The target is a secreted protein, possibly just one domain of it: MKLLSSILISCALFSGIAQASSSQAWNEQRQQMLKACLTASQFKNAHARGKPAEFDDQAGMSALLIEGVYPQKHMQQRTGTELCLYDRQHQRAFVSEWSPEAK

Starting minibinder: SEEEFRERVREALRRLIKHIRSGMPVEELEKMIEEAAKELAKRVEDEEDEILVTAFGIILERAMREKKEREEES

The two are predicted to dock like this:
Amino acid sequence: MKLLSSILISCALFSGIAQASSSQAWNEQRQQMLKACLTASQFKNAHARGKPAEFDDQAGMSALLIEGVYPQKHMQQRTGTELCLYDRQHQRAFVSEWSPEAK
Amino acid sequence: SEEEFRERVREALRRLIKHIRSGMPVEELEKMIEEAAKELAKRVEDEEDEILVTAFGIILERAMREKKEREEES
């Protein structure tokens, strides 16, 4: 029964893959957040600054600073920063202007 | 320590999200959120703190808007 042997081999690989898959899944989740944040950003040449901040699964949000260049000509290539909030469950991001000293 | 403060911000968000979902009145929630945000903002010392406290406020504002919309549709 050659099909049964193939199933057993797959089970053994799943044990090893599961451990690597957990590390890979974490990296993929971070990359998906970055893609979503960069897509939601208004900036040219947008990029992340620093490491993400994480909230627990009840909130289900991650936060990440995004820097870039304002695209409007009247901004004269001024750089800016946005706070990106990423909804992990729905894989959606939204951004707000980051101006902590304006308080 | 600053890590203890950041964990308190995370825990405060978790608790307020549960209150929003459990049907606490909007007026009471708004007062609790405003007071919490003011107290947390006083303790911000670095950029990582600022990120968490700013995110705290934005996440709760969105959750409250969604709650108000659900209640108005009824």

Every structure and outcome here is a model's prediction about the interface, not an experimental measurement.

The first mutant carries L13->P, R21->K and E47->M. In the starting binder, L13 rests on target F55 and A59, R21 hydrogen-bonds to the backbone of target Q58, and E47 forms a salt bridge with target R49 while touching L65. Predicted affinity is much lower, so the start remains the baseline. P13 keeps only F55, and K21 and M47 hardly reach their partners. Lost polar contacts and a proline inside helix 1 could both contribute.

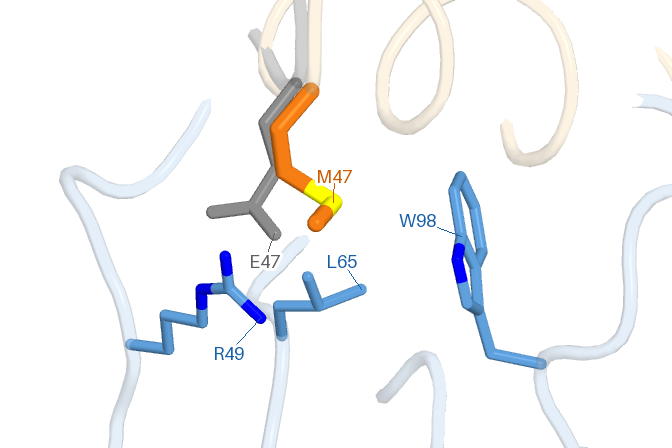
E47->M near target R49, L65 and W98, with the old binder overlaid on the new pose (old side chain gray, new orange, target residues blue). Dashes in these pictures mark polar contacts in a single prediction; the text goes by what most predictions agree on, which may be fewer bonds.

Next come E48->D and L52->P in helix 3, where E48 grazes target K51 and L52 lies against target A53 and F55. The calculation strongly disfavors the pair and cannot place the binder reliably. Proline lacks the backbone NH a helix needs, making it the likelier culprit.

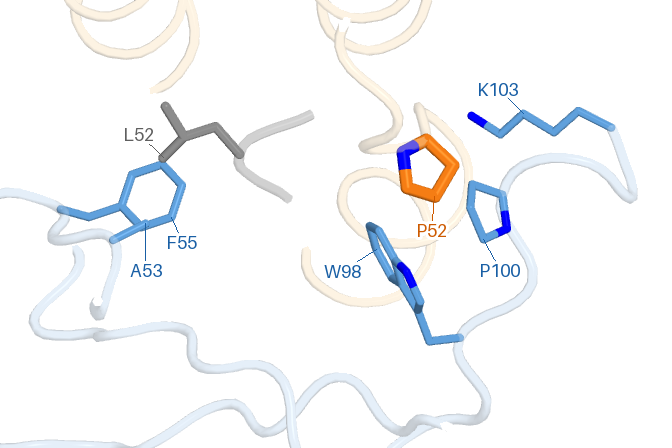
L52->P overlaid on the earlier pose, with target A53, F55, W98, P100 and K103.

L52->F changes that same contact with target A53 and F55, alongside I58->L, which faces target L85. Predicted binding is improved, and this becomes the baseline. Both new residues keep their partners, although helix 1 loses some packing against target D56 and Q58. An aromatic ring may fit better beside target F55, but the two mutations are not tested separately.

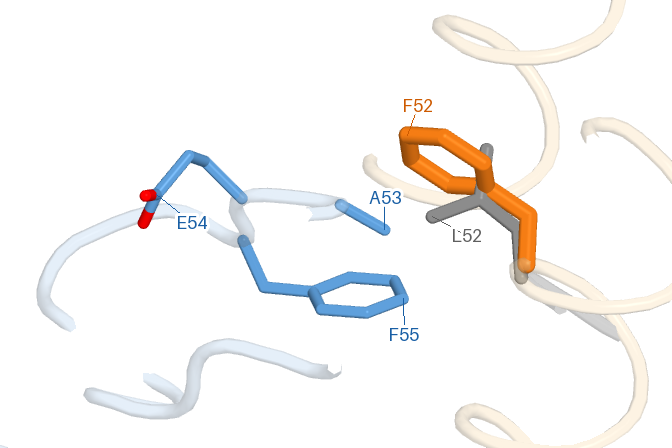
L52->F beside target A53, E54 and F55.

I59->L and R62->E follow. Binder I59 nestles among target F55, M61 and L85, and R62 leans on target F94. Predicted affinity is far lower. L59 misses L85, E62 has no stable partner, and helix 1 loosens at target Q58 and A59. Leucine's different branching may fit poorly, and glutamate probably cannot replace arginine against an aromatic ring.

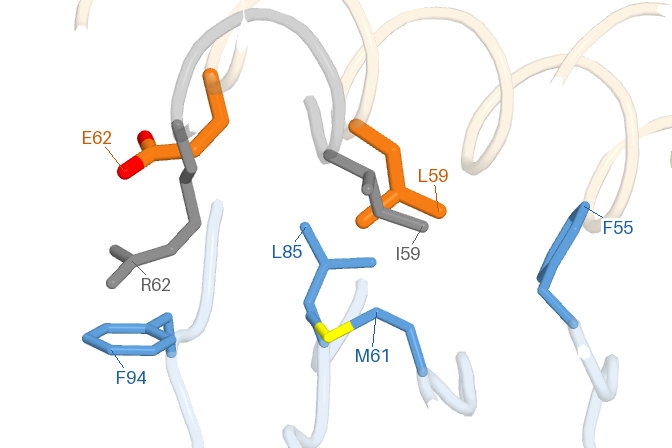
I59->L and R62->E with target F55, M61, L85 and F94.

Another mutant combines R14->H, F52->M and F56->L. Binder R14 pairs with target D56 and touches Q58, F52 covers target A53 and F55, and F56 only brushes target F55. Predicted binding is sharply reduced. H14 hydrogen-bonds to Q58, but the salt bridge is gone, as is binder R21's hydrogen bond. M52 and L56 keep the same partners. Losing the charge at 14 or the ring at 52 could explain the drop.

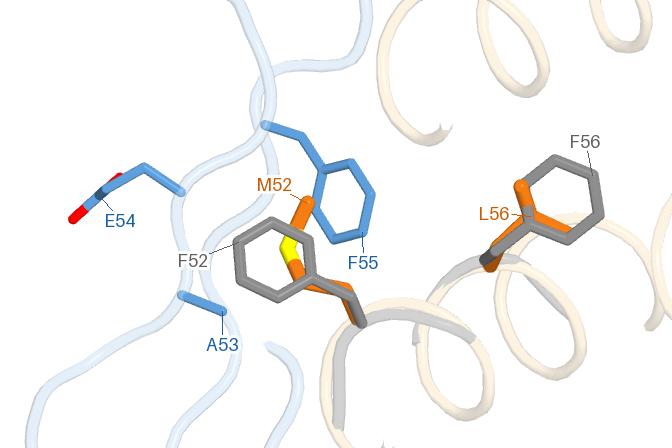
F52->M and F56->L near target A53, E54 and F55.

Now take F52->L, L58->A and I59->V, whose original side chains together cover target A53, F55, M61 and L85. This set is heavily disfavored by the calculation. Most contacts survive, but V59 no longer reaches target F55, and binder E47 slips off target L65. Each replacement is smaller, so the hydrophobic interface is probably underfilled.

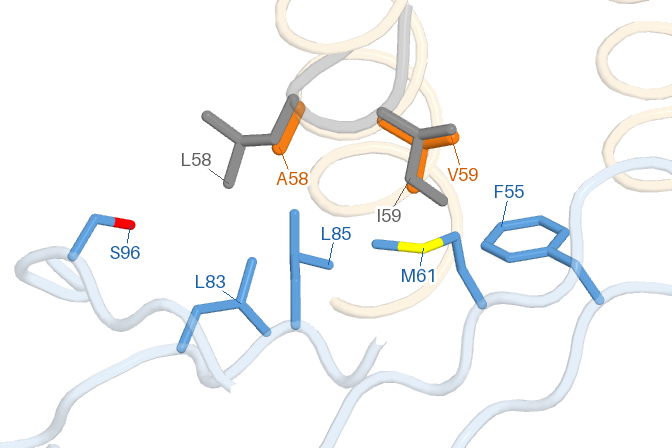
I59->V and L58->A with target F55, M61, L83, L85 and S96.

L13->D, R21->E and F56->L alter, respectively, the packing against target F55 and A59, the hydrogen bond to target Q58, and a glancing contact with target F55. Predicted affinity falls steeply, and no dependable binding pose emerges. Burying aspartate against a hydrophobic patch is likely costly, and target D56 may repel the added negative charge.

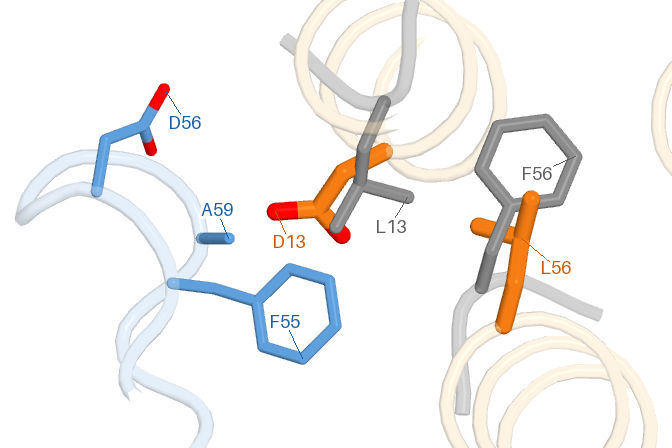
L13->D and F56->L near target F55, D56 and A59.

In helix 3, I51->V comes with A63->F. Binder I51 touches target L65 and W98, while binder A63 has no consistent contact. The calculation favors this mutant, making it the new baseline. V51 retains both partners, and F63 reaches target A59. The ring plausibly extends the hydrophobic interface, though valine may also help.

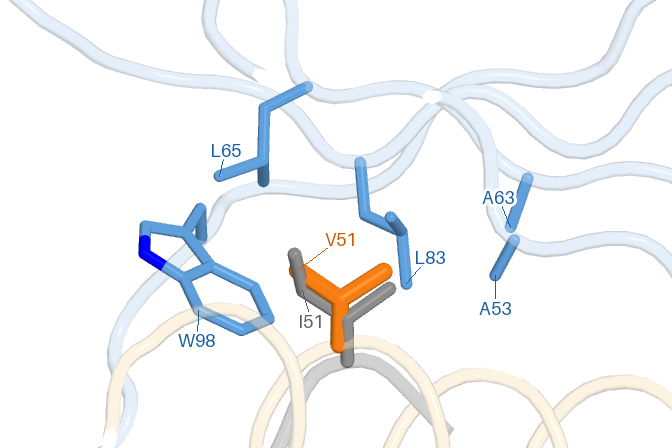
I51->V among target A53, A63, L65, L83 and W98.

The next mutations are I17->R, E47->R and R62->E. Binder I17 sits against target Q58 and A59, E47 against target R49 and L65, and R62 against target F94. Predicted binding is greatly reduced, and the pose is too uncertain to read contacts from. Presumably R47 repels its former salt-bridge partner R49, while the other changes disrupt packing.

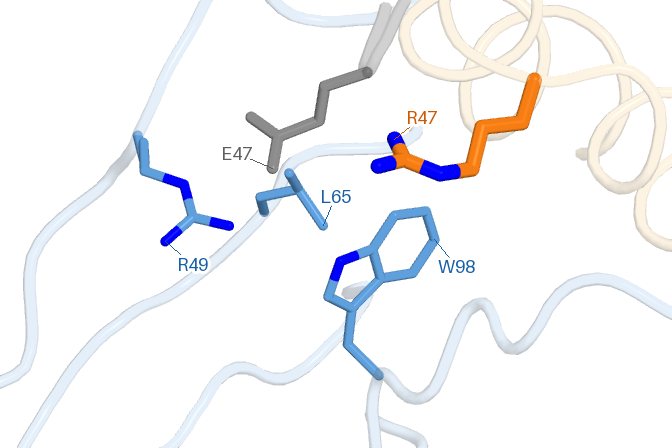
E47->R overlaid on the earlier pose, with target R49, L65 and W98.

E50->L is paired with F52->W. Binder E50 lies on target W98 and P100, and F52 on target A53 and F55. Predicted affinity is about the same, so the baseline stays. L50 keeps the same neighbors, and W52 adds target E54. The larger ring seems to fit, without an evident net gain.

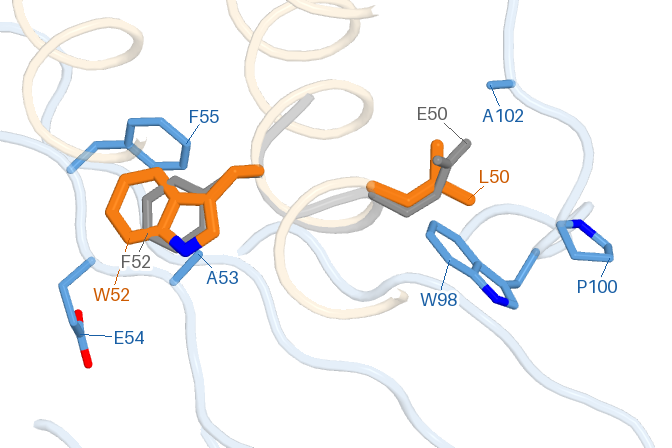
F52->W and E50->L with target A53, E54, F55, W98, P100 and A102.

E50->L appears again with T54->V, which replaces a threonine touching target L83 and W98. The calculation has no clear preference, and neither mutation is kept. Both positions hold their contacts. Valine is close to threonine in shape, so shape may matter more there than the hydroxyl.

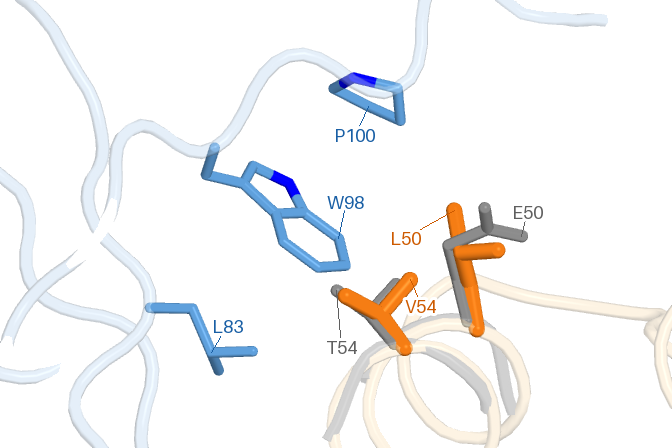
E50->L and T54->V beside target L83, W98 and P100.

L13->V and I59->Y both change residues touching target F55, with L13 also meeting target A59, and I59 meeting target M61 and L85. The result is much lower predicted affinity. V13 loses A59. Y59 touches target A59 and M61 and hydrogen-bonds to the A59 backbone, but leaves F55 and L85. That bond and a new contact between binder V9 and target F55 apparently cannot offset the lost packing.

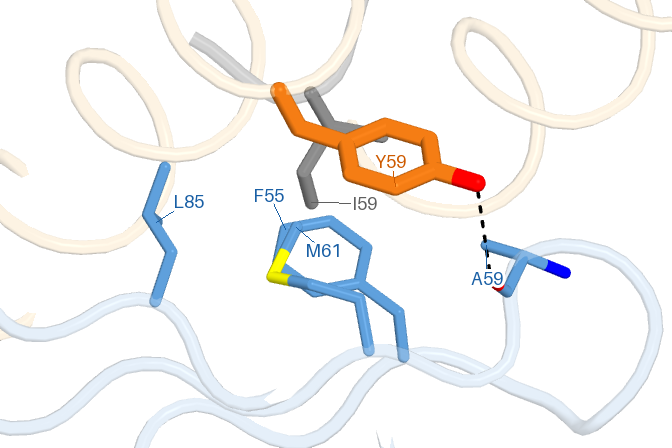
I59->Y with target F55, A59, M61 and L85.

Of I17->L, V26->P and E72->A, only the first changes a residue in steady contact, with target Q58 and A59. Predicted binding is essentially unchanged, and the baseline stands. L17 touches just A59, and the others stay off the interface. This proline may be tolerated because it lies near the start of helix 2, away from the target.

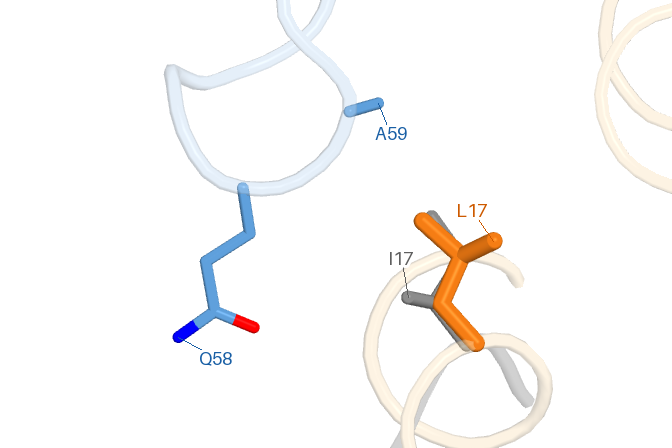
I17->L next to target Q58 and A59.

I17->L is then combined with K18->S and F52->W. In the baseline, I17 and K18 both touch target Q58, and F52 meets target A53 and F55. Predicted affinity stays roughly level, so nothing carries forward. L17 holds target Q58 and A59, S18 scarcely reaches Q58, W52 adds target E54, and binder V9 meets target F55. Small gains and losses may cancel.

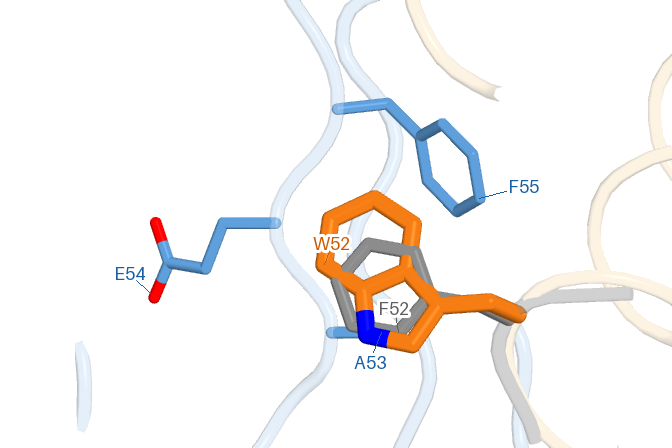
F52->W against target A53, E54 and F55.

Another mutant joins I17->L, beside target Q58 and A59, with R43->E in helix 2 and E45->Q in a loop, where neither original residue has a stable target partner. It is neither favored nor disfavored, leaving the baseline in place. L17 contacts only A59, and the charge changes are probably too far from the interface to matter.

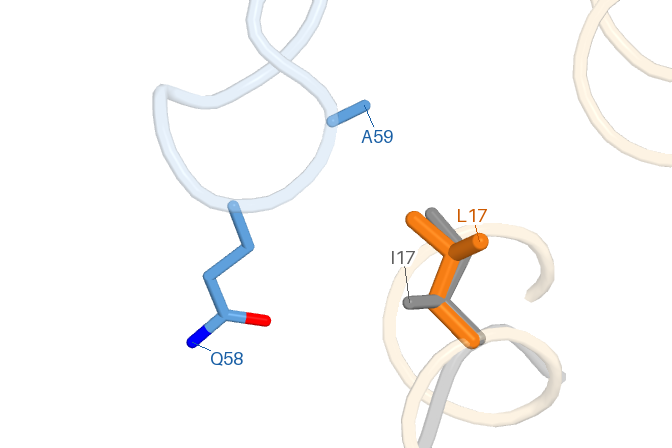
I17->L with target Q58 and A59.

R6->P, L13->M and F52->W come next. Binder R6 makes no lasting contact, L13 touches target F55 and A59, and F52 touches target A53 and F55. Predicted affinity is higher, and all three mutations are kept. P6 stays off the target, M13 retains both partners, W52 adds target E54, and binder V9 meets target F55. Earlier mutants with W52 showed no gain, which suggests a role for flexible M13 or for P6 adjusting helix 1, but neither is isolated.

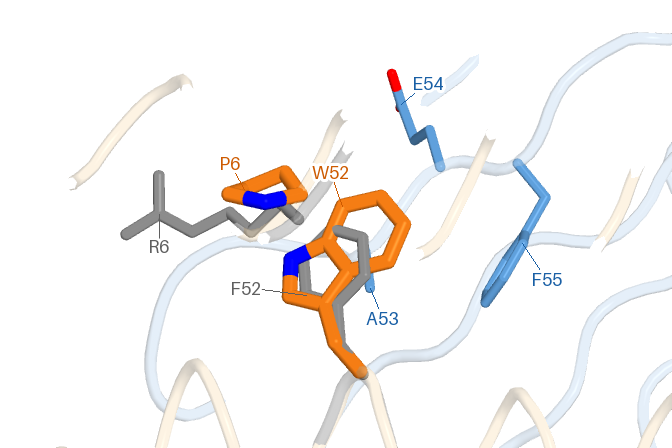
F52->W and R6->P, with target A53, E54 and F55.

This is the best design overall, with predicted binding far above the start. It carries R6->P, L13->M, I51->V, L52->W (by way of F), I58->L and A63->F: SEEEFPERVREAMRRLIKHIRSGMPVEELEKMIEEAAKELAKRVEDEEDEVWVTAFGLILERFMREKKEREEES

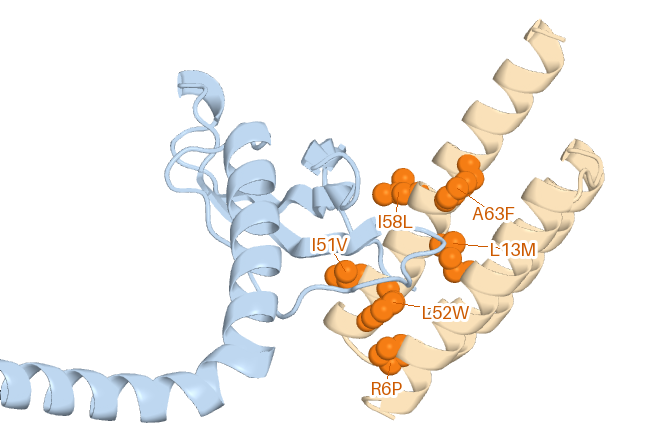
The whole final complex, target pale blue and binder pale orange, with side chains that differ from the start as orange spheres.

For this target, the predictions favor close hydrophobic packing around its F55 and the neighboring strand residues M61, L65, L83 and L85. On the binder, that means methionine or leucine at 13, an aromatic at 52, leucine at 58 and isoleucine at 59, with V51 and threonine or valine at 54 against target W98, and F63 reaching target A59. Around that core, the favored designs keep binder R14 paired with target D56, E47 with target R49, and R62 on target F94.

Because the mutations came in groups, the warnings are inferences. The calculation disfavors mutants with proline at helical contact positions, charge at binder 13 or 17, reversed charge at 47 or 62, a reshaped side chain at 59, or several core residues made smaller together.